# A nanobody against an HMA domain-containing protein

The target was an HMA domain-containing protein from Micrococcaceae: MTTHASPASLAAPADDRQDWQTRVLSVPGLDGAAPIGGGCCAIAADDAVREELESWPGITVENIDSAAEIVTVRLQRGESGRLADAVEAVRDLGFPGAGATTL

The starting nanobody, numbered sequentially along its chain, was: QVQLQESGGGLVQPGGSLRLSCAASGSISSLLVLGWYRQAPGKQREQVATIYGTSYTEYADSVKGRFTISRDNAKNTVYLQMNSLKPEDTAVYYCNAERLGDGDYVETSWGQGTQVTVSS

All structures were computed, and the effect of each change was inferred from those predictions rather than measured.

## CDR3 and the target's C-terminal loop

The first variant carried D104N in CDR3, with no net effect on predicted binding. Asp104 had only grazed the target's Ala100 and Thr102, and the asparagine made no lasting contact, suggesting that the charge mattered little in this pose. The starting design remained the current lead.

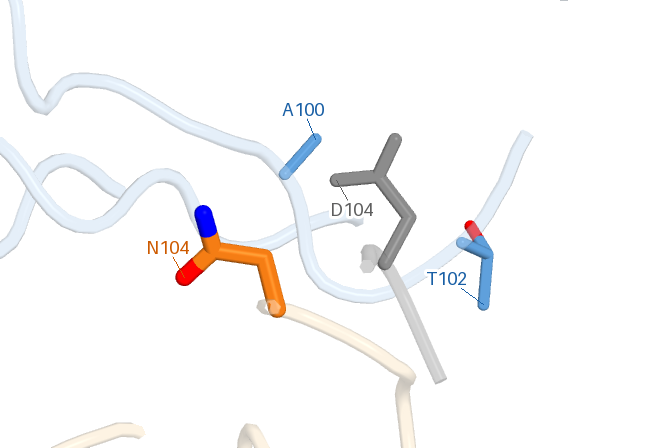
D104N near the target's Ala100 and Thr102, with the old side chain gray, the new one orange and target residues blue. The close-ups each come from a single predicted structure, whose polar contacts are dashed; the text counts only contacts that most of the models share.

For V106E, also in CDR3, the model expected binding to hold about level. Val106 had rested against the target's Thr101; in a shifted pose, the glutamate lay against Thr102. The binder's Leu100 picked up Thr101 while its Leu32 left the target's Val24, perhaps an even trade. The change was not kept.

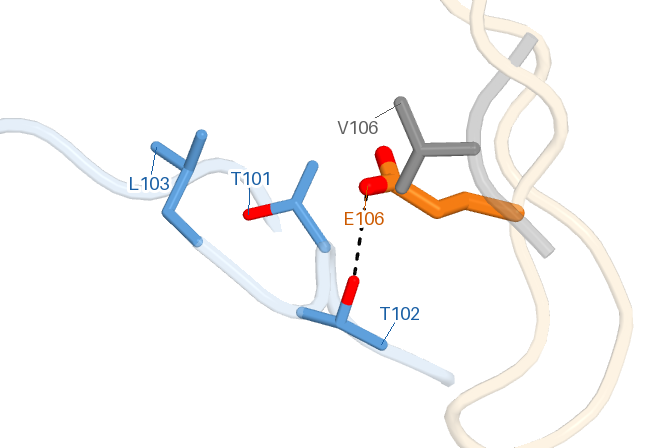
V106E with the target's Thr101, Thr102 and Leu103.

Together, S55A in CDR2 and E98S in CDR3 strengthened predicted binding greatly. Position 55 still only brushed the target's Asp65, and neither residue at 98 had a steady partner. The pose moved, however: Leu32 left the target's Val24, the backbone of the binder's Gly101 hydrogen-bonded to Ser26, and Gly103 made a backbone-to-backbone bond with the target's Gly97. These CDR3 anchors may explain the gain, though neither change could be credited alone. This became the current lead.

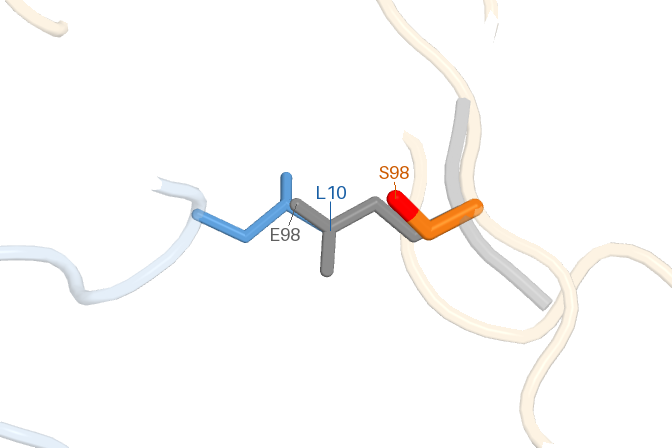
E98S with the target's Leu10, the old binder laid onto the new pose.

With N96D and S98Q in CDR3, modelled binding deteriorated sharply. Position 96 stayed clear of the target, and Gln98 reached the target's Leu103, which serine had not. But the pose shifted and both anchors broke, apparently costing more than the new contact offered. Both changes were dropped.

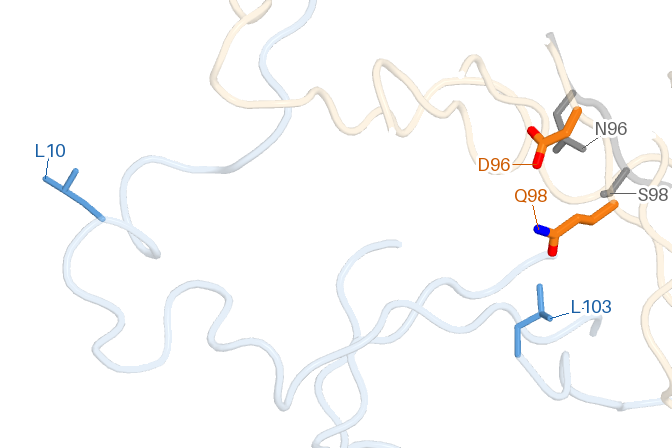
S98Q and N96D with the target's Leu10 and Leu103.

The variant with L100H and G101K, both in CDR3, was predicted to bind far less tightly than the current lead. Leu100 had lain against the target's Thr101, whereas histidine sat on Ser26. Lys101 lost the glycine's bond to Ser26, and the Gly103 anchor went too, although the binder's Asp104 gained a salt bridge to Arg91 in the altered pose. The loop may have needed glycine's backbone freedom, but the pair was discarded without either change being tested alone.

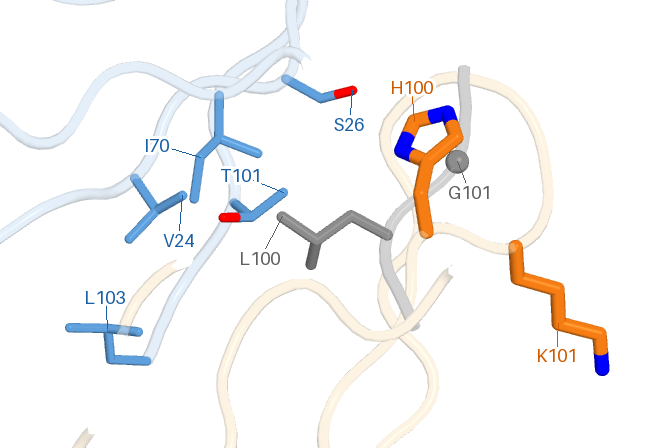
L100H and G101K with the target's Val24, Ser26, Ile70, Thr101 and Leu103.

## CDR2 on the strands, CDR3 beside them

Next came Y56T in CDR2 with N96G in CDR3, and predicted binding was impaired. Tyr56 had hydrogen-bonded to the target's Glu62 and covered Glu62, Asn63 and Thr72; the shorter threonine kept only Thr72. Gly96 merely skimmed the target's Leu103. As the binder moved, CDR1 gained packing, but Tyr52 left Thr72, and the backbone bonds from Thr54 to Asp65 and from Gly101 to Ser26 were lost. Neither change was retained.

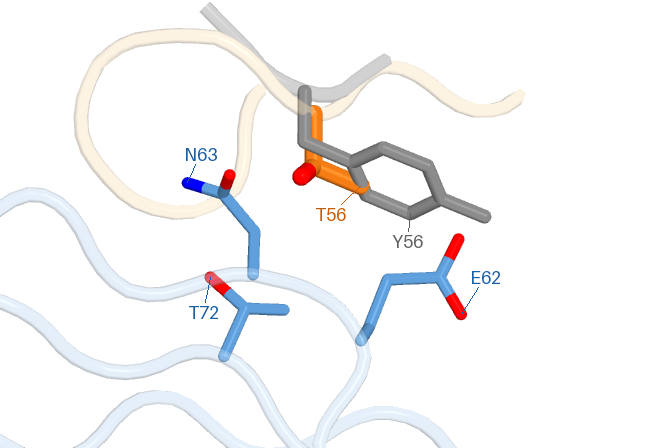
Y56T with the target's Glu62, Asn63 and Thr72, the old binder laid onto the new pose.

For S98N in CDR3, the model expected binding to rise. Unlike serine, asparagine settled against the target's Leu103, and the binder's Val33 gained contact with Val24. Glutamine had also reached Leu103, so the advantage may have lain in getting there with the anchors intact, though the glutamine variant had carried N96D as well. This became the current lead.

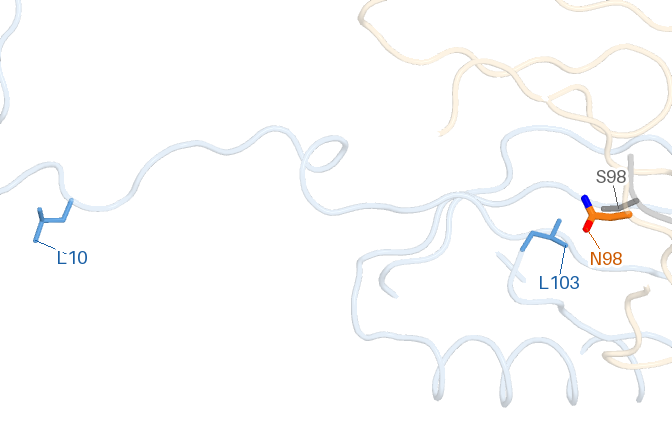
S98N with the target's Leu10 and Leu103.

D104G in CDR3 weakened predicted binding severely. By now Asp104 was hydrogen-bonding to the backbone of the target's Ala100. Glycine had no steady contact, the pose shifted and both anchors were lost. The aspartate had probably helped to steady the loop in this design, and it stayed.

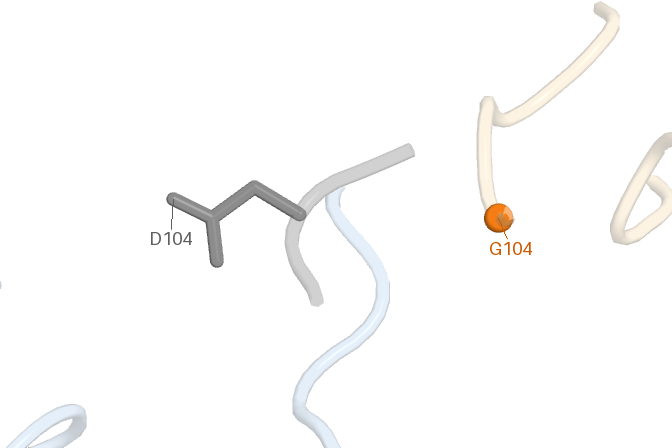
D104G, the old binder laid onto the new pose, with no target residue near enough to draw.

With Y52S in CDR2, modelled binding deteriorated steeply. Tyr52 had spread across the target's Thr22, Val24 and Thr72, a flat strand surface well suited to an aromatic ring. With serine, the binder could no longer be placed reliably, suggesting that the ring was a central support. Tyrosine was kept.

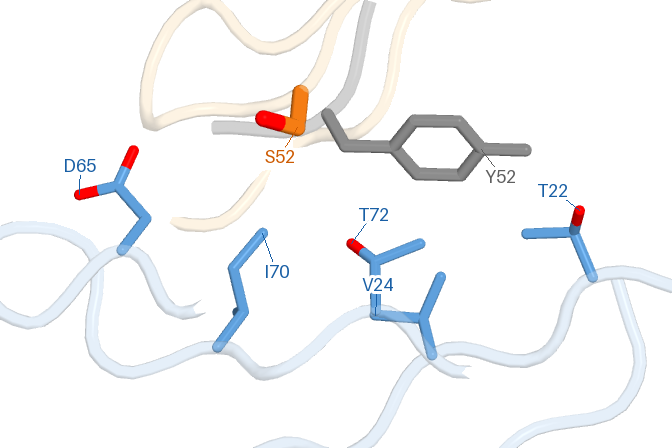
Y52S with the target's Thr22, Val24, Asp65, Ile70 and Thr72, the variant laid onto the earlier pose.

The CDR3 variant with G103N and D104G was expected to bind much more weakly than the current lead. The original residues had bonded to the backbones of the target's Gly97 and Ala100, and no trustworthy pose emerged without them. D104G alone had already been damaging, leaving the asparagine's share unclear. The pair was set aside.

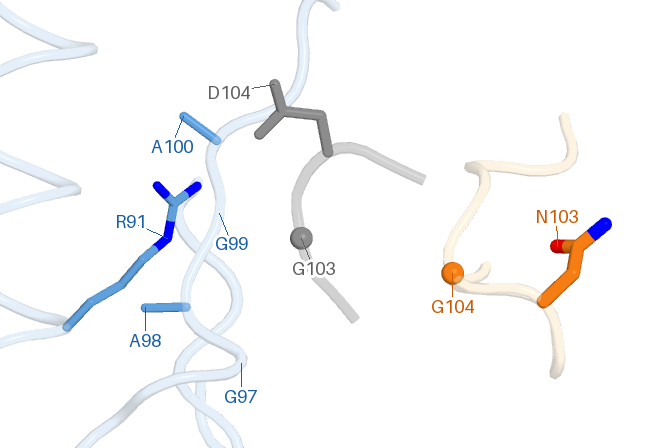
G103N and D104G with the target's Arg91 and Gly97 to Ala100, the variant laid onto the earlier pose.

T54S in CDR2 was combined with D104R in CDR3, and a large impairment of predicted binding followed. Ser54 preserved threonine's backbone and side-chain hydrogen bonds to the target's Asp65. Arg104 lost the bond to Ala100 and only brushed that residue and Thr101; both anchors failed, although the binder's Leu100 gained packing on Thr101. The contacts pointed to the bulky, positive arginine, without isolating it. Both changes were dropped.

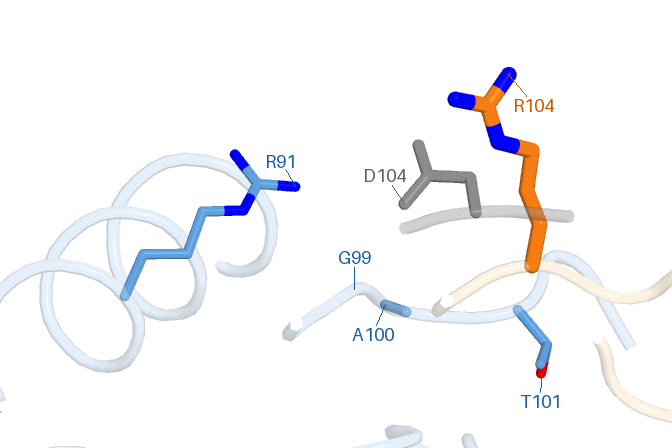
D104R with the target's Arg91, Gly99, Ala100 and Thr101.

For Y52R with Y56K in CDR2, the model expected binding to fall a long way. The tyrosines had covered the target's strands from Thr22 and Val24 across to Glu62 and Asn63. Positive charges might seem suited to the nearby Glu62 and Asp65, but no dependable pose was found, probably because flexible chains could not replace flat rings. The current lead stood.

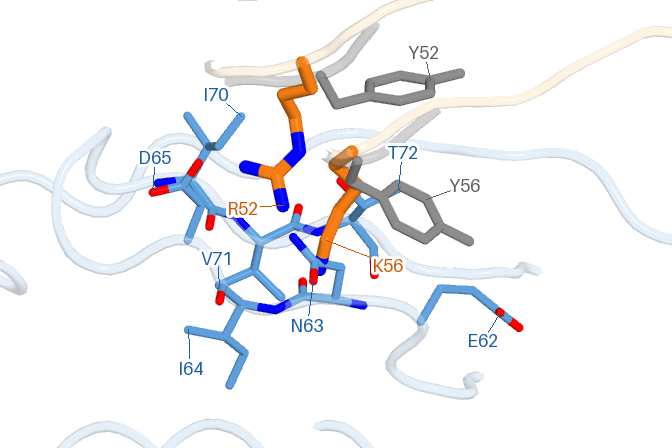
Y52R and Y56K with the target's Glu62 to Asp65 and Ile70 to Thr72, the variant laid onto the earlier pose.

A55W in CDR2 and G103S in CDR3 together weakened predicted binding. Where alanine had grazed the target's Asp65, tryptophan lay against Asn63, and Ser103 kept the backbone bond to Gly97. The contacts did not explain the decline, and neither change was carried forward.

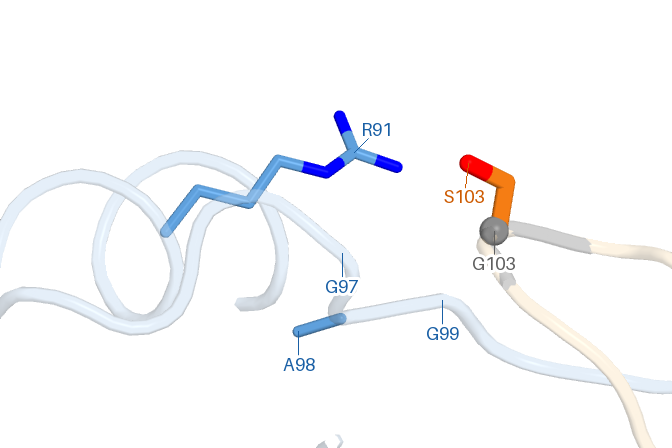
G103S with the target's Arg91, Gly97, Ala98 and Gly99.

With Y56R in CDR2 and D102Q in CDR3, modelled binding deteriorated greatly. Asp102 had been at the fringe of the target's Pro28 and Gly97, whereas Tyr56 had both packed and hydrogen-bonded at Glu62. The variant had no convincing pose, which made loss of the ring the likelier cause. It was discarded.

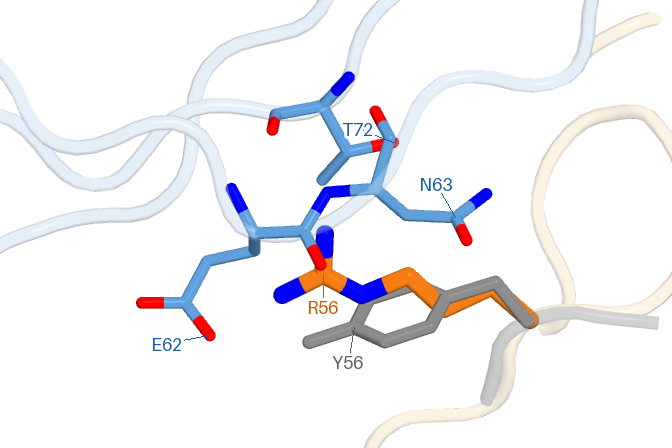
Y56R with the target's Glu62, Asn63 and Thr72, the variant laid onto the earlier pose.

## CDR1 and the neighbouring loops

The variant with L32S in CDR1 and D104G in CDR3 was predicted to bind more tightly than the current lead, and replaced it. Leu32 had packed against the target's Ile70; serine only skimmed Ala68 and Ile70. Gly104 gave up the Ala100 bond and lay lightly along the target's Ser26, Gly97 and Gly99 to Thr102. The binder's Leu100 gained Thr101, its Val33 left Val24, and both anchors survived.

Since D104G alone had done badly in the same background, L32S made the difference. Perhaps the smaller residue let CDR3 settle without the aspartate's help, but L32S was never tested with Asp104.

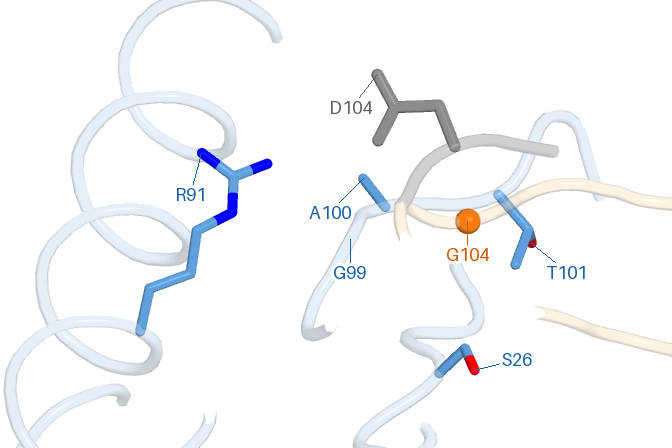
D104G with the target's Ser26, Arg91, Gly99, Ala100 and Thr101.

V33F in CDR1 brought a large impairment of predicted binding. Val33 had touched the target's Leu103, and phenylalanine reached Val24 as well. The binder's Tyr52 regained Thr72, but Asn98 lost Leu103. The ring may have crowded the asparagine out, though the contacts hardly accounted for so large a drop. Valine stayed.

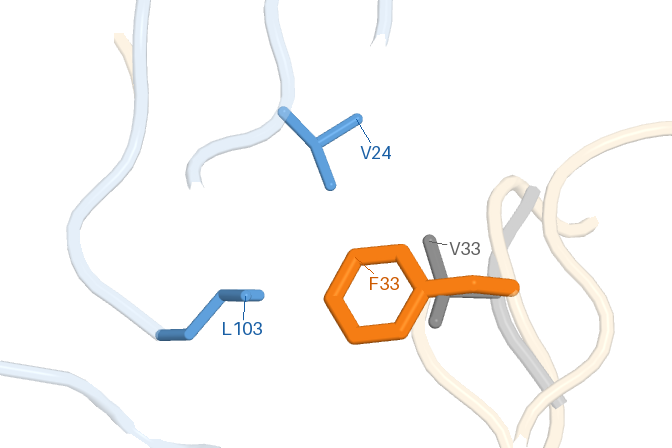
V33F with the target's Val24 and Leu103, the old binder laid onto the new pose.

For Y56D in CDR2, the model expected binding to fall sharply. Aspartate removed the ring that had covered the target's Glu62, Asn63 and Thr72, and no reliable pose remained. Repulsion from Glu62 may have contributed, but variants with neutral or positive replacements had also declined, pointing to the loss of tyrosine itself. The change was not kept.

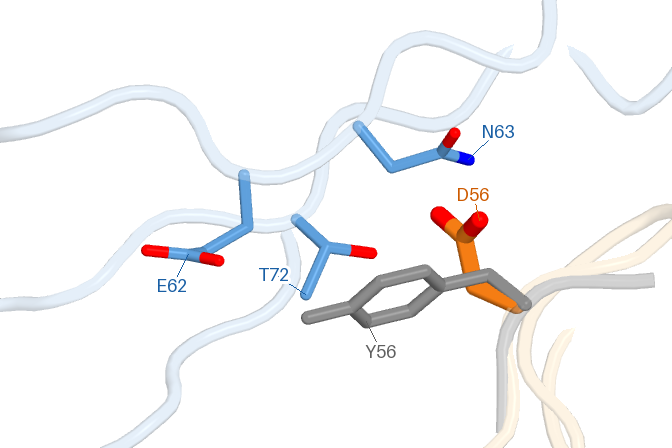
Y56D with the target's Glu62, Asn63 and Thr72, the variant laid onto the earlier pose.

## The interface as a whole

The best design carried L32S, S55A, E98N and D104G. It had a confidently modelled interface and was predicted to bind far better than the start.

Its sequence was: QVQLQESGGGLVQPGGSLRLSCAASGSISSLSVLGWYRQAPGKQREQVATIYGTAYTEYADSVKGRFTISRDNAKNTVYLQMNSLKPEDTAVYYCNANRLGDGGYVETSWGQGTQVTVSS

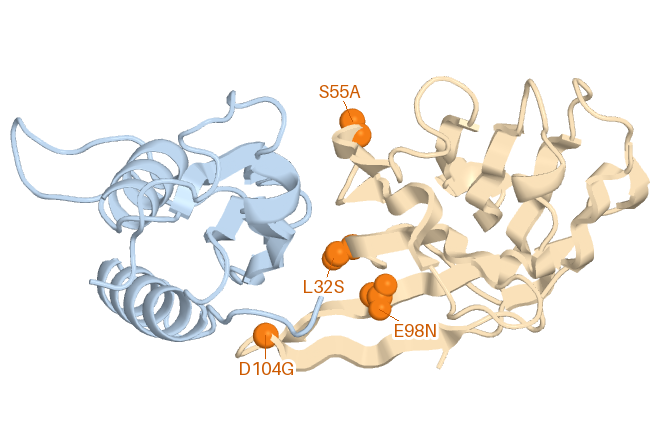
The final complex, with the target pale blue, the binder pale orange and side chains that differ from the start as orange spheres.

On the target's strands, the predictions favored aromatic rings from CDR2: Tyr52 over Thr22 and Val24, and Tyr56 over Glu62, Asn63 and Thr72. A hydroxyl residue at binder position 54 bonded to Asp65. The binder's Glu58 met Thr22 and Arg74, and framework Asp61 paired with Arg17, though neither acid was varied.

Along the target's C-terminal loop and neighbouring Ser26, they favored a close-lying CDR3, with Gly101 and Gly103 bonding through their backbones to Ser26 and Gly97. Modestly sized side chains from Val33, Asn98, Leu100 and Val106 covered the target's Thr101 and Leu103. Glycine at 104 was favored only alongside serine at 32.

The predictions argued against replacing either tyrosine with a small or charged residue, putting a bulky ring at 33, or gaining a side-chain contact at the expense of the CDR3 backbone bonds.